Client: A tyrosine stands out on the strand where this minibinder meets its target, the probable chemoreceptor glutamine deamidase CheD from an Omnitrophica bacterium.

Target: MKGQLQFYRCFVHAGHVVFSDKPSLALSVCGNGVVVTIWDRARRFGGMAHCIFPKSGPRQRRTNYHADVAIPLLVRQFISSSSRINHLEAQVFGGGSLRGVSEKRAARTLKAVRHILRRMRISVVSEDVGGAVGRKIIFNTFSGDTVVYKTKKVRLTDWAPEYLTG

Starting binder: MSKKERKRRVEELFVELIDILFGIPPKTEKDLRKLLKKLNKVKEKIEKLGPNIEVEIRVHKNKDGSWRYLIIITEGEEN

Structure prediction before any mutation:
Amino acid sequence: MKGQLQFYRCFVHAGHVVFSDKPSLALSVCGNGVVVTIWDRARRFGGMAHCIFPKSGPRQRRTNYHADVAIPLLVRQFISSSSRINHLEAQVFGGGSLRGVSEKRAARTLKAVRHILRRMRISVVSEDVGGAVGRKIIFNTFSGDTVVYKTKKVRLTDWAPEYLTG
Amino acid sequence: MSKKERKRRVEELFVELIDILFGIPPKTEKDLRKLLKKLNKVKEKIEKLGPNIEVEIRVHKNKDGSWRYLIIITEGEEN
């Protein structure tokens, strides 16, 4: 393991937004929720947002559970760190149909995520979405690399911290 | 191999993939080919654990000439 960087580790639950200007591993588990990674290819900064609702309504409290809150918040952290929009690249994961009722919400959340990223002129370079599966995601904020494990059964503890610390 | 043992082996090999990806990024196409050989070897090991296990390696070339990877491991249902 010669030459490896020191990495911080961040668990990104539903409604969380994480940005890092230091090498970090952002981990998340999603079923019907949508996980967005954003990477600045020039600065090698990265972040992750985990959303479960599309847009906040006029009578709804604005929260990071909503895509129209979480994604702009994540992008603002890049901009506040002097990133340029045209250097930002996004990936979209999740939106699975594990439970019937939340299938419509997952579809609407995916649509909102794609719309918001397009409107902000952020390129979506990869997607892995939908299906009757859950996803465990590890995103390297320094390299931009991602590993996704798709299976019908996912639990937060399946990514126990020890597998990254040895 | 039992389903529990296969899952454990997949997770062990998943850590191996992470170790490869956390290494020094390739600077040349020759370095990229060496990295892909390492990744493909682990991919083959993972896929040999069962007929319902697939590994997809996606490579994206960044504008600065560097490369970025997305690895997707899919464990399907048996039967």
């Amino acid at each position: 393991m010669k030459g490896q960087l020191q990495f911080y580790r961040c668990f990104v639950h539903a409604g969380h937004v994480v940005f890092s200007d230091k090498p970090s591993l952002a981990l998340s588990v999603c079923g019907n929720g949508v996980v967005v990674t954003i990477w600045d290819r020039a600065r090698r900064f990265g972040g992750m947002a985990h959303c479960i609702f599309p847009k906040s309504g006029p009578r709804q409290r604005r929260t990071n559970y909503h895509a129209d809150v979480a994604i702009p918040l994540l992008v603002r952290q890049f901009i506040s760190s002097s990133s340029r929009i045209n250097h930002l690249e996004a990936q979209v994961f999740g939106g699975g149909s594990l439970r019937g009722v939340s299938e419509k919400r997952a579809a609407r959340t995916l649509k909102a995520v794609r719309h918001i990223l397009r409107r902000m002129r952020i390129s979506v370079v990869s997607e892995d979405v939908g299906g009757a599966v859950g996803r465990k995601i590890i995103f390297n904020t320094f390299s931009g690399d991602t590993v996704v494990y798709k299976t019908k059964k996912v639990r937060l503890t399946d990514w126990a911290p020890e597998y990254l610390t040895g | 191999m039992s389903k529990k043992e296969r899952k454990r082996r997949v997770e062990e090999l998943f850590v191996e993939l992470i170790d490869i990806l956390f290494g020094i990024p390739p600077k040349t196409e020759k370095d990229l080919r060496k990295l892909l050989k390492k990744l493909n070897k682990v991919k083959e090991k993972i896929e040999k654990l069962g007929p319902n296990i697939e590994v997809e390696i996606r490579v994206h070339k960044n504008k600065d000439g560097s490369w970025r990877y997305l690895i997707i491991i899919t464990e399907g249902e048996e039967n």

Consultant: That is target Tyr149. The binder's second strand pairs with target residues 146 to 150, while its first helix and first strand pack on either side. All structures and outcomes here are computed, with no experimental check. Each candidate mutates the baseline, the best binder so far.

Client: Is the candidate with Ser66→Tyr, Ile73→Arg and Glu75→Leu a poorer binder than the start?

Consultant: Yes, far poorer in prediction. On the second strand, Tyr66 gains packing against target Arg44 and Arg73 stays paired, but Leu75 loses hydrogen bonds to target Tyr149 and Lys150, possibly loosening the strand's end.

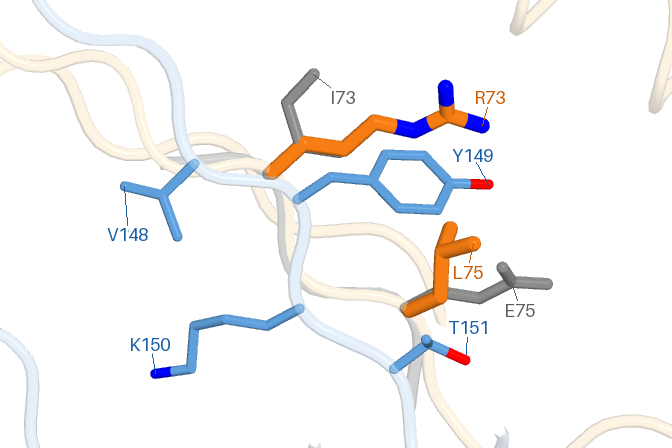
Ile73→Arg and Glu75→Leu near target Tyr149 and Lys150, with old side chains gray, new ones orange and target residues blue. The close-ups each come from a single predicted structure, whose polar contacts are dashed; the text goes by what most predictions agree on, which may be fewer bonds.

Client: Imagine Glu11→Arg, Leu21→Ala and Arg68→Thr. How would affinity compare?

Consultant: Predicted affinity is higher, making this the baseline. In the helix, Arg11 gains a hydrogen bond to target Asp158's backbone, while Ala21 withdraws from target Asp145. On the strand, Thr68 still meets target Trp39 but gives up a salt bridge to target Glu89. Threonine suits strands, though no mutation can be credited alone.

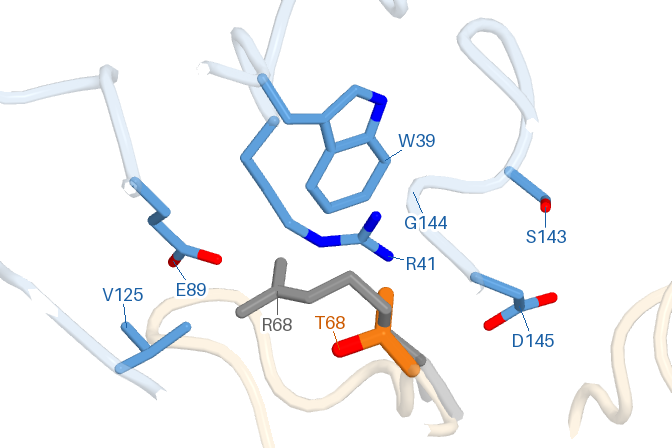
Arg68→Thr near target Trp39, Glu89 and Gly144.

Client: Ile24→Thr, Asp64→Gln and Ile72→Trp would impair recognition. True?

Consultant: True, severely, as modelled. Loop residues Thr24 and Gln64 lie at the periphery. Trp72 hydrogen-bonds to target Asp128, but binder Arg58 loses its links to target Glu127 and Asp128, perhaps displaced by the large ring.

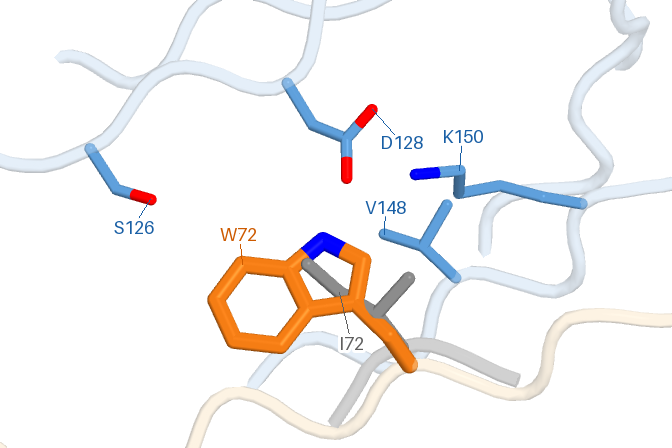
Ile72→Trp near target Asp128 and Val148.

Client: Will Ala21→Ser, Thr68→Ala and Ile73→Met let the binder engage more strongly?

Consultant: No, much less strongly, the prediction says. Ser21 makes only glancing contact, Ala68 no longer reaches target Trp39, and Met73 keeps isoleucine's contacts. Removing two beta-branched side chains, which favor extended backbones, may weaken the strand.

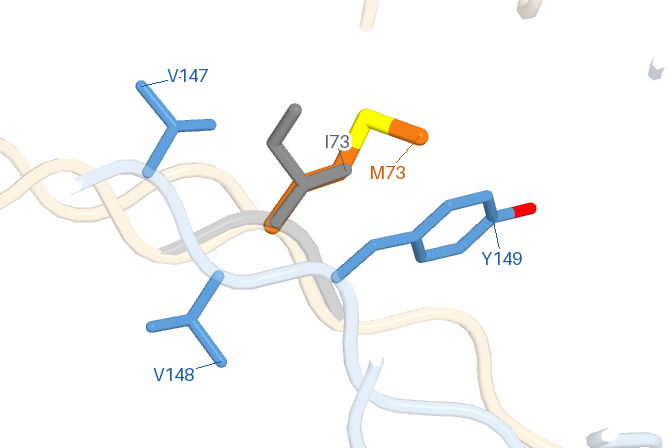
Ile73→Met near target Val147 and Tyr149.

Client: Tell me whether Arg8→Lys affects binding.

Consultant: It isn't predicted to. Neither side chain at this helix position holds a lasting target contact, and the baseline keeps arginine.

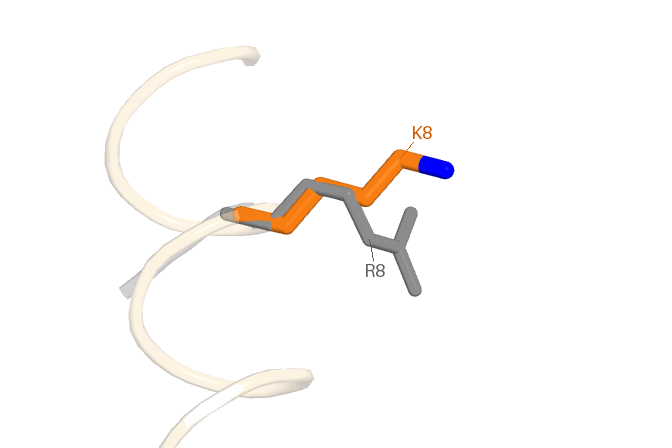
Arg8→Lys, with no target residue near enough to draw.

Client: Is the candidate with Ile24→Val, Leu70→Asn and Ile72→Arg a poorer binder?

Consultant: Yes, it is computed to be poorer. Val24 changes little. Asn70 and Arg72 add hydrogen bonds, but packing on target Phe93 disappears, and Arg72 forms a salt bridge with target Asp128 as binder Arg58 loses its own. The new polar contacts apparently don't compensate.

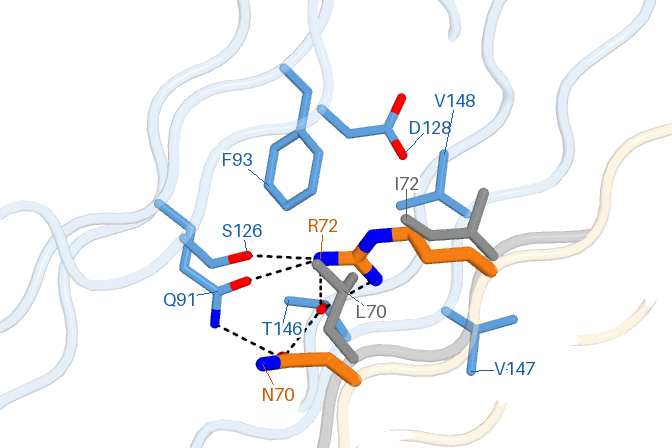
Ile72→Arg and Leu70→Asn near target Gln91, Phe93 and Asp128.

Client: Suppose only Thr74→Pro differs. How would affinity compare?

Consultant: Expected affinity is far lower. Threonine only brushes target Lys150, but proline lacks an amide hydrogen and probably distorts the pairing strand. Neighboring binder Glu75 loses its hydrogen bond to target Tyr149.

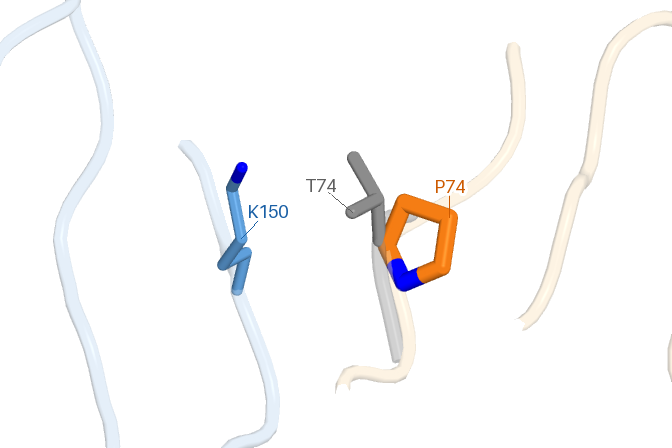
Thr74→Pro near target Lys150.

Client: Tyr69→Gln would impair recognition. True?

Consultant: Not true; predicted recognition improves, and Gln69 joins the baseline. It keeps tyrosine's backbone bonds and packing at target Asp145, and adds a hydrogen bond to that residue. A flexible amide donor plausibly suits the carboxylate.

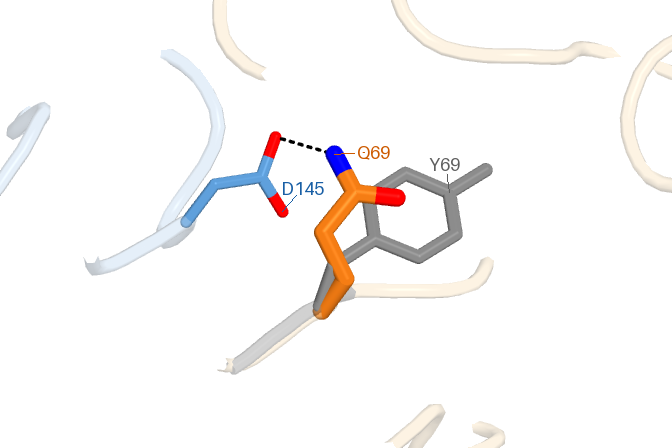
Tyr69→Gln near target Asp145.

Client: Will Asn62→His, Thr68→Leu and Glu75→Arg strengthen engagement?

Consultant: No, modelled engagement weakens. First-strand His62 gains a hydrogen bond to target Glu89, but Leu68 loses contact with target Gly144, and Arg75 lacks the hydrogen bond to target Tyr149. Either loss could matter.

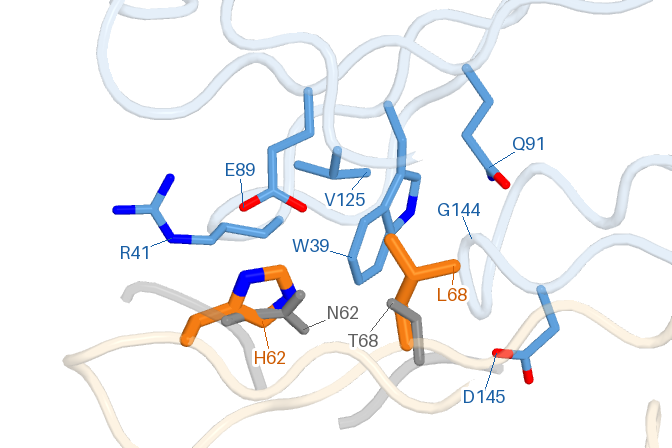
Thr68→Leu and Asn62→His near target Trp39, Arg41 and Glu89.

Client: Do Ile18→Val, Pro25→Asp and Leu70→Ile affect binding?

Consultant: They seem to: predicted binding weakens. The shorter Val18 loses the helix's contacts from that position to target Trp159 and Leu164, and Ile70 trades target Thr146 for Ser126. Lost packing may outweigh Asp25's new salt bridge to target Arg44.

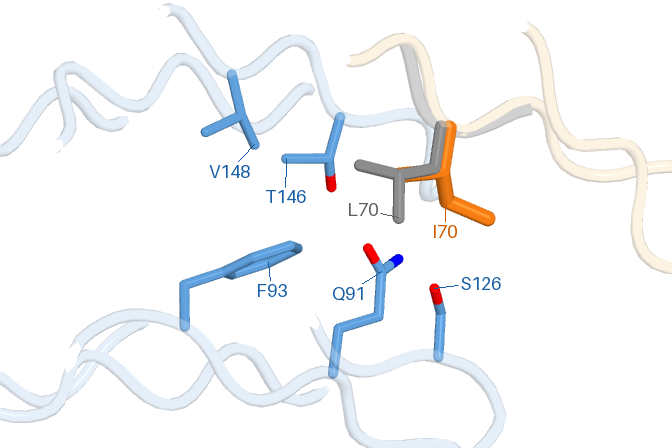
Leu70→Ile near target Phe93, Ser126 and Thr146.

Client: Is the Ile73→Asn candidate a poorer binder?

Consultant: Yes, far poorer in prediction. Backbone pairing and contact with target Tyr149 persist, although binder Glu77 loses its salt bridge to target Lys152. Polar asparagine probably suits both the strand and the aromatic neighbor less well.

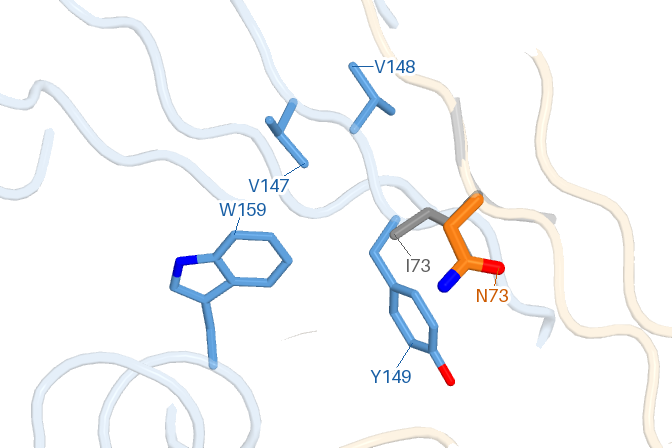
Ile73→Asn near target Val147, Tyr149 and Trp159.

Client: Imagine His60→Ile alone. How would affinity compare?

Consultant: Computed affinity is roughly unchanged, so histidine stays. Both rest against target Val125 from the first strand, and isoleucine's extra contact with target Ser126 brings no evident benefit.

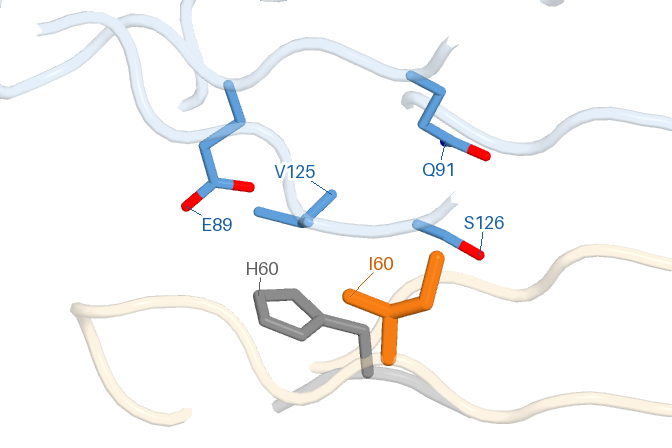
His60→Ile near target Val125 and Ser126.

Client: Ala21→Val, Asn62→Ile and Glu75→Leu would impair recognition. True?

Consultant: True, as modelled. Val21 and Ile62 pack more closely on target Asp145 and Trp39 respectively, but Leu75 loses both packing and hydrogen bonding with target Tyr149, which may cost more.

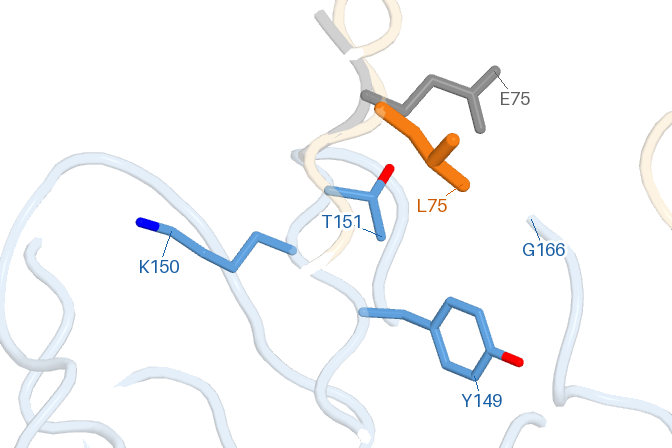
Glu75→Leu near target Tyr149 and Lys150.

Client: Will Ile73→Tyr let the binder engage more strongly?

Consultant: No, less strongly, by prediction. Tyr73 retains isoleucine's contacts, but binder Glu75 stops packing against target Tyr149 and the salt bridge to target Lys152 disappears. The ring may be too bulky here.

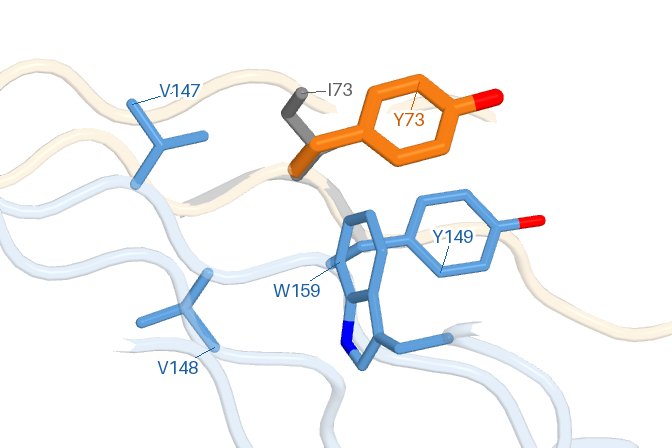
Ile73→Tyr near target Tyr149 and Trp159.

Client: Tell me whether Ile71→Arg affects binding.

Consultant: It seems to: predicted binding weakens sharply. Isoleucine's backbone bonds to target Thr146 and Val148 vanish, and the binder shifts position. A long, charged side chain probably cannot settle in the middle of this pairing.

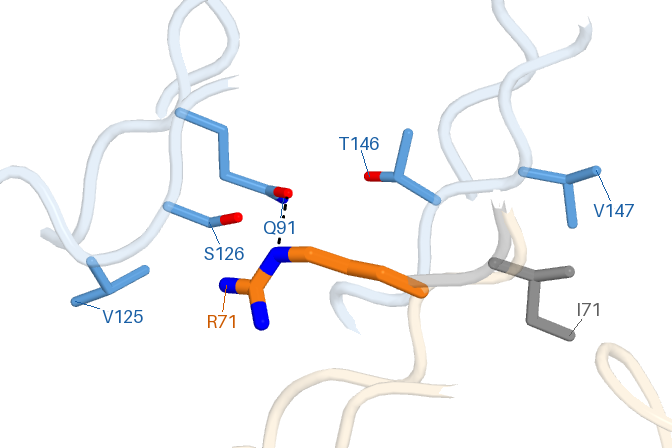
Ile71→Arg near target Thr146 and Val147.

Client: Is the candidate with Glu12→Pro, Lys63→Tyr and Glu75→Thr a poorer binder?

Consultant: Yes, it is expected to be much poorer. Position 12 has no stable target contact, but proline could disrupt its helix. Loop residue Tyr63 still meets target Arg41, while Thr75 loses the hydrogen bond to target Tyr149.

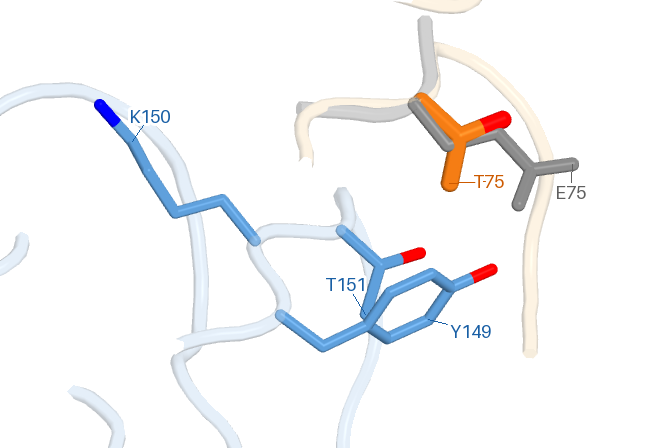
Glu75→Thr near target Tyr149 and Thr151.

Client: Picture Pro25→Ala, Gln69→Arg and Glu77→Trp. How would affinity compare?

Consultant: Predicted affinity is far lower. Arg69 replaces a hydrogen bond to target Asp145 with a salt bridge. In the loops, Ala25 loses proline's faint contacts and Trp77 loses the salt bridge to target Lys152. Their effects can't be separated.

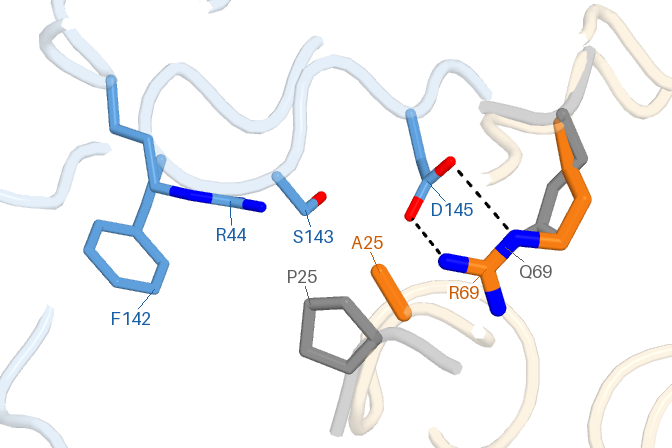
Gln69→Arg and Pro25→Ala near target Arg44, Phe142 and Asp145.

Client: Which design comes out best?

Consultant: The one carrying Glu11→Arg, Leu21→Ala, Arg68→Thr and Tyr69→Gln. It is predicted to bind far better than the start, with a confidently modelled interface.

Final binder: MSKKERKRRVRELFVELIDIAFGIPPKTEKDLRKLLKKLNKVKEKIEKLGPNIEVEIRVHKNKDGSWTQLIIITEGEEN

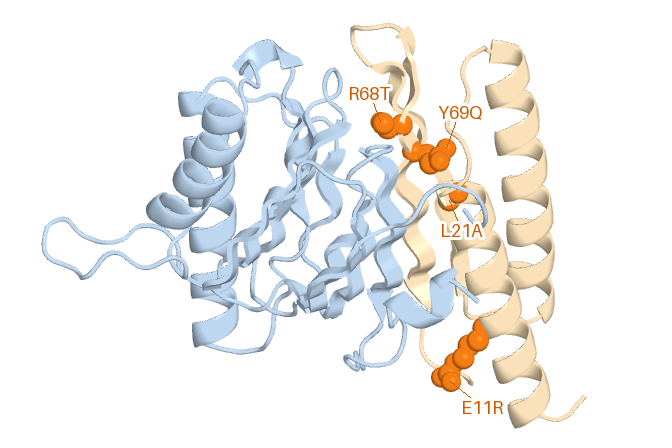
The final complex, with the target pale blue, the binder pale orange and the mutated side chains as orange spheres.

Client: What does this target want from a binder?

Consultant: The predictions favor an intact strand paired with target residues 146 to 150. Single mutations give the clearest support to hydrophobic, beta-branched isoleucine at binder positions 71 and 73, and to glutamine at 69 facing target Asp145.

Combined mutations more tentatively favor binder Thr68 against target Trp39, binder Leu70 against target Phe93, and binder glutamates 75 and 77 for target Tyr149 and Lys152. They also favor a compact binder Ile72 that leaves binder Arg58 its bridge to target Asp128. From the binder's helix, Phe14, Ile18 and Phe22 supply hydrophobic packing.

The predictions argue against proline in the pairing strand, against polar or bulky replacements at binder positions 71 and 73, and against assuming that an added contact will make up for one it displaces.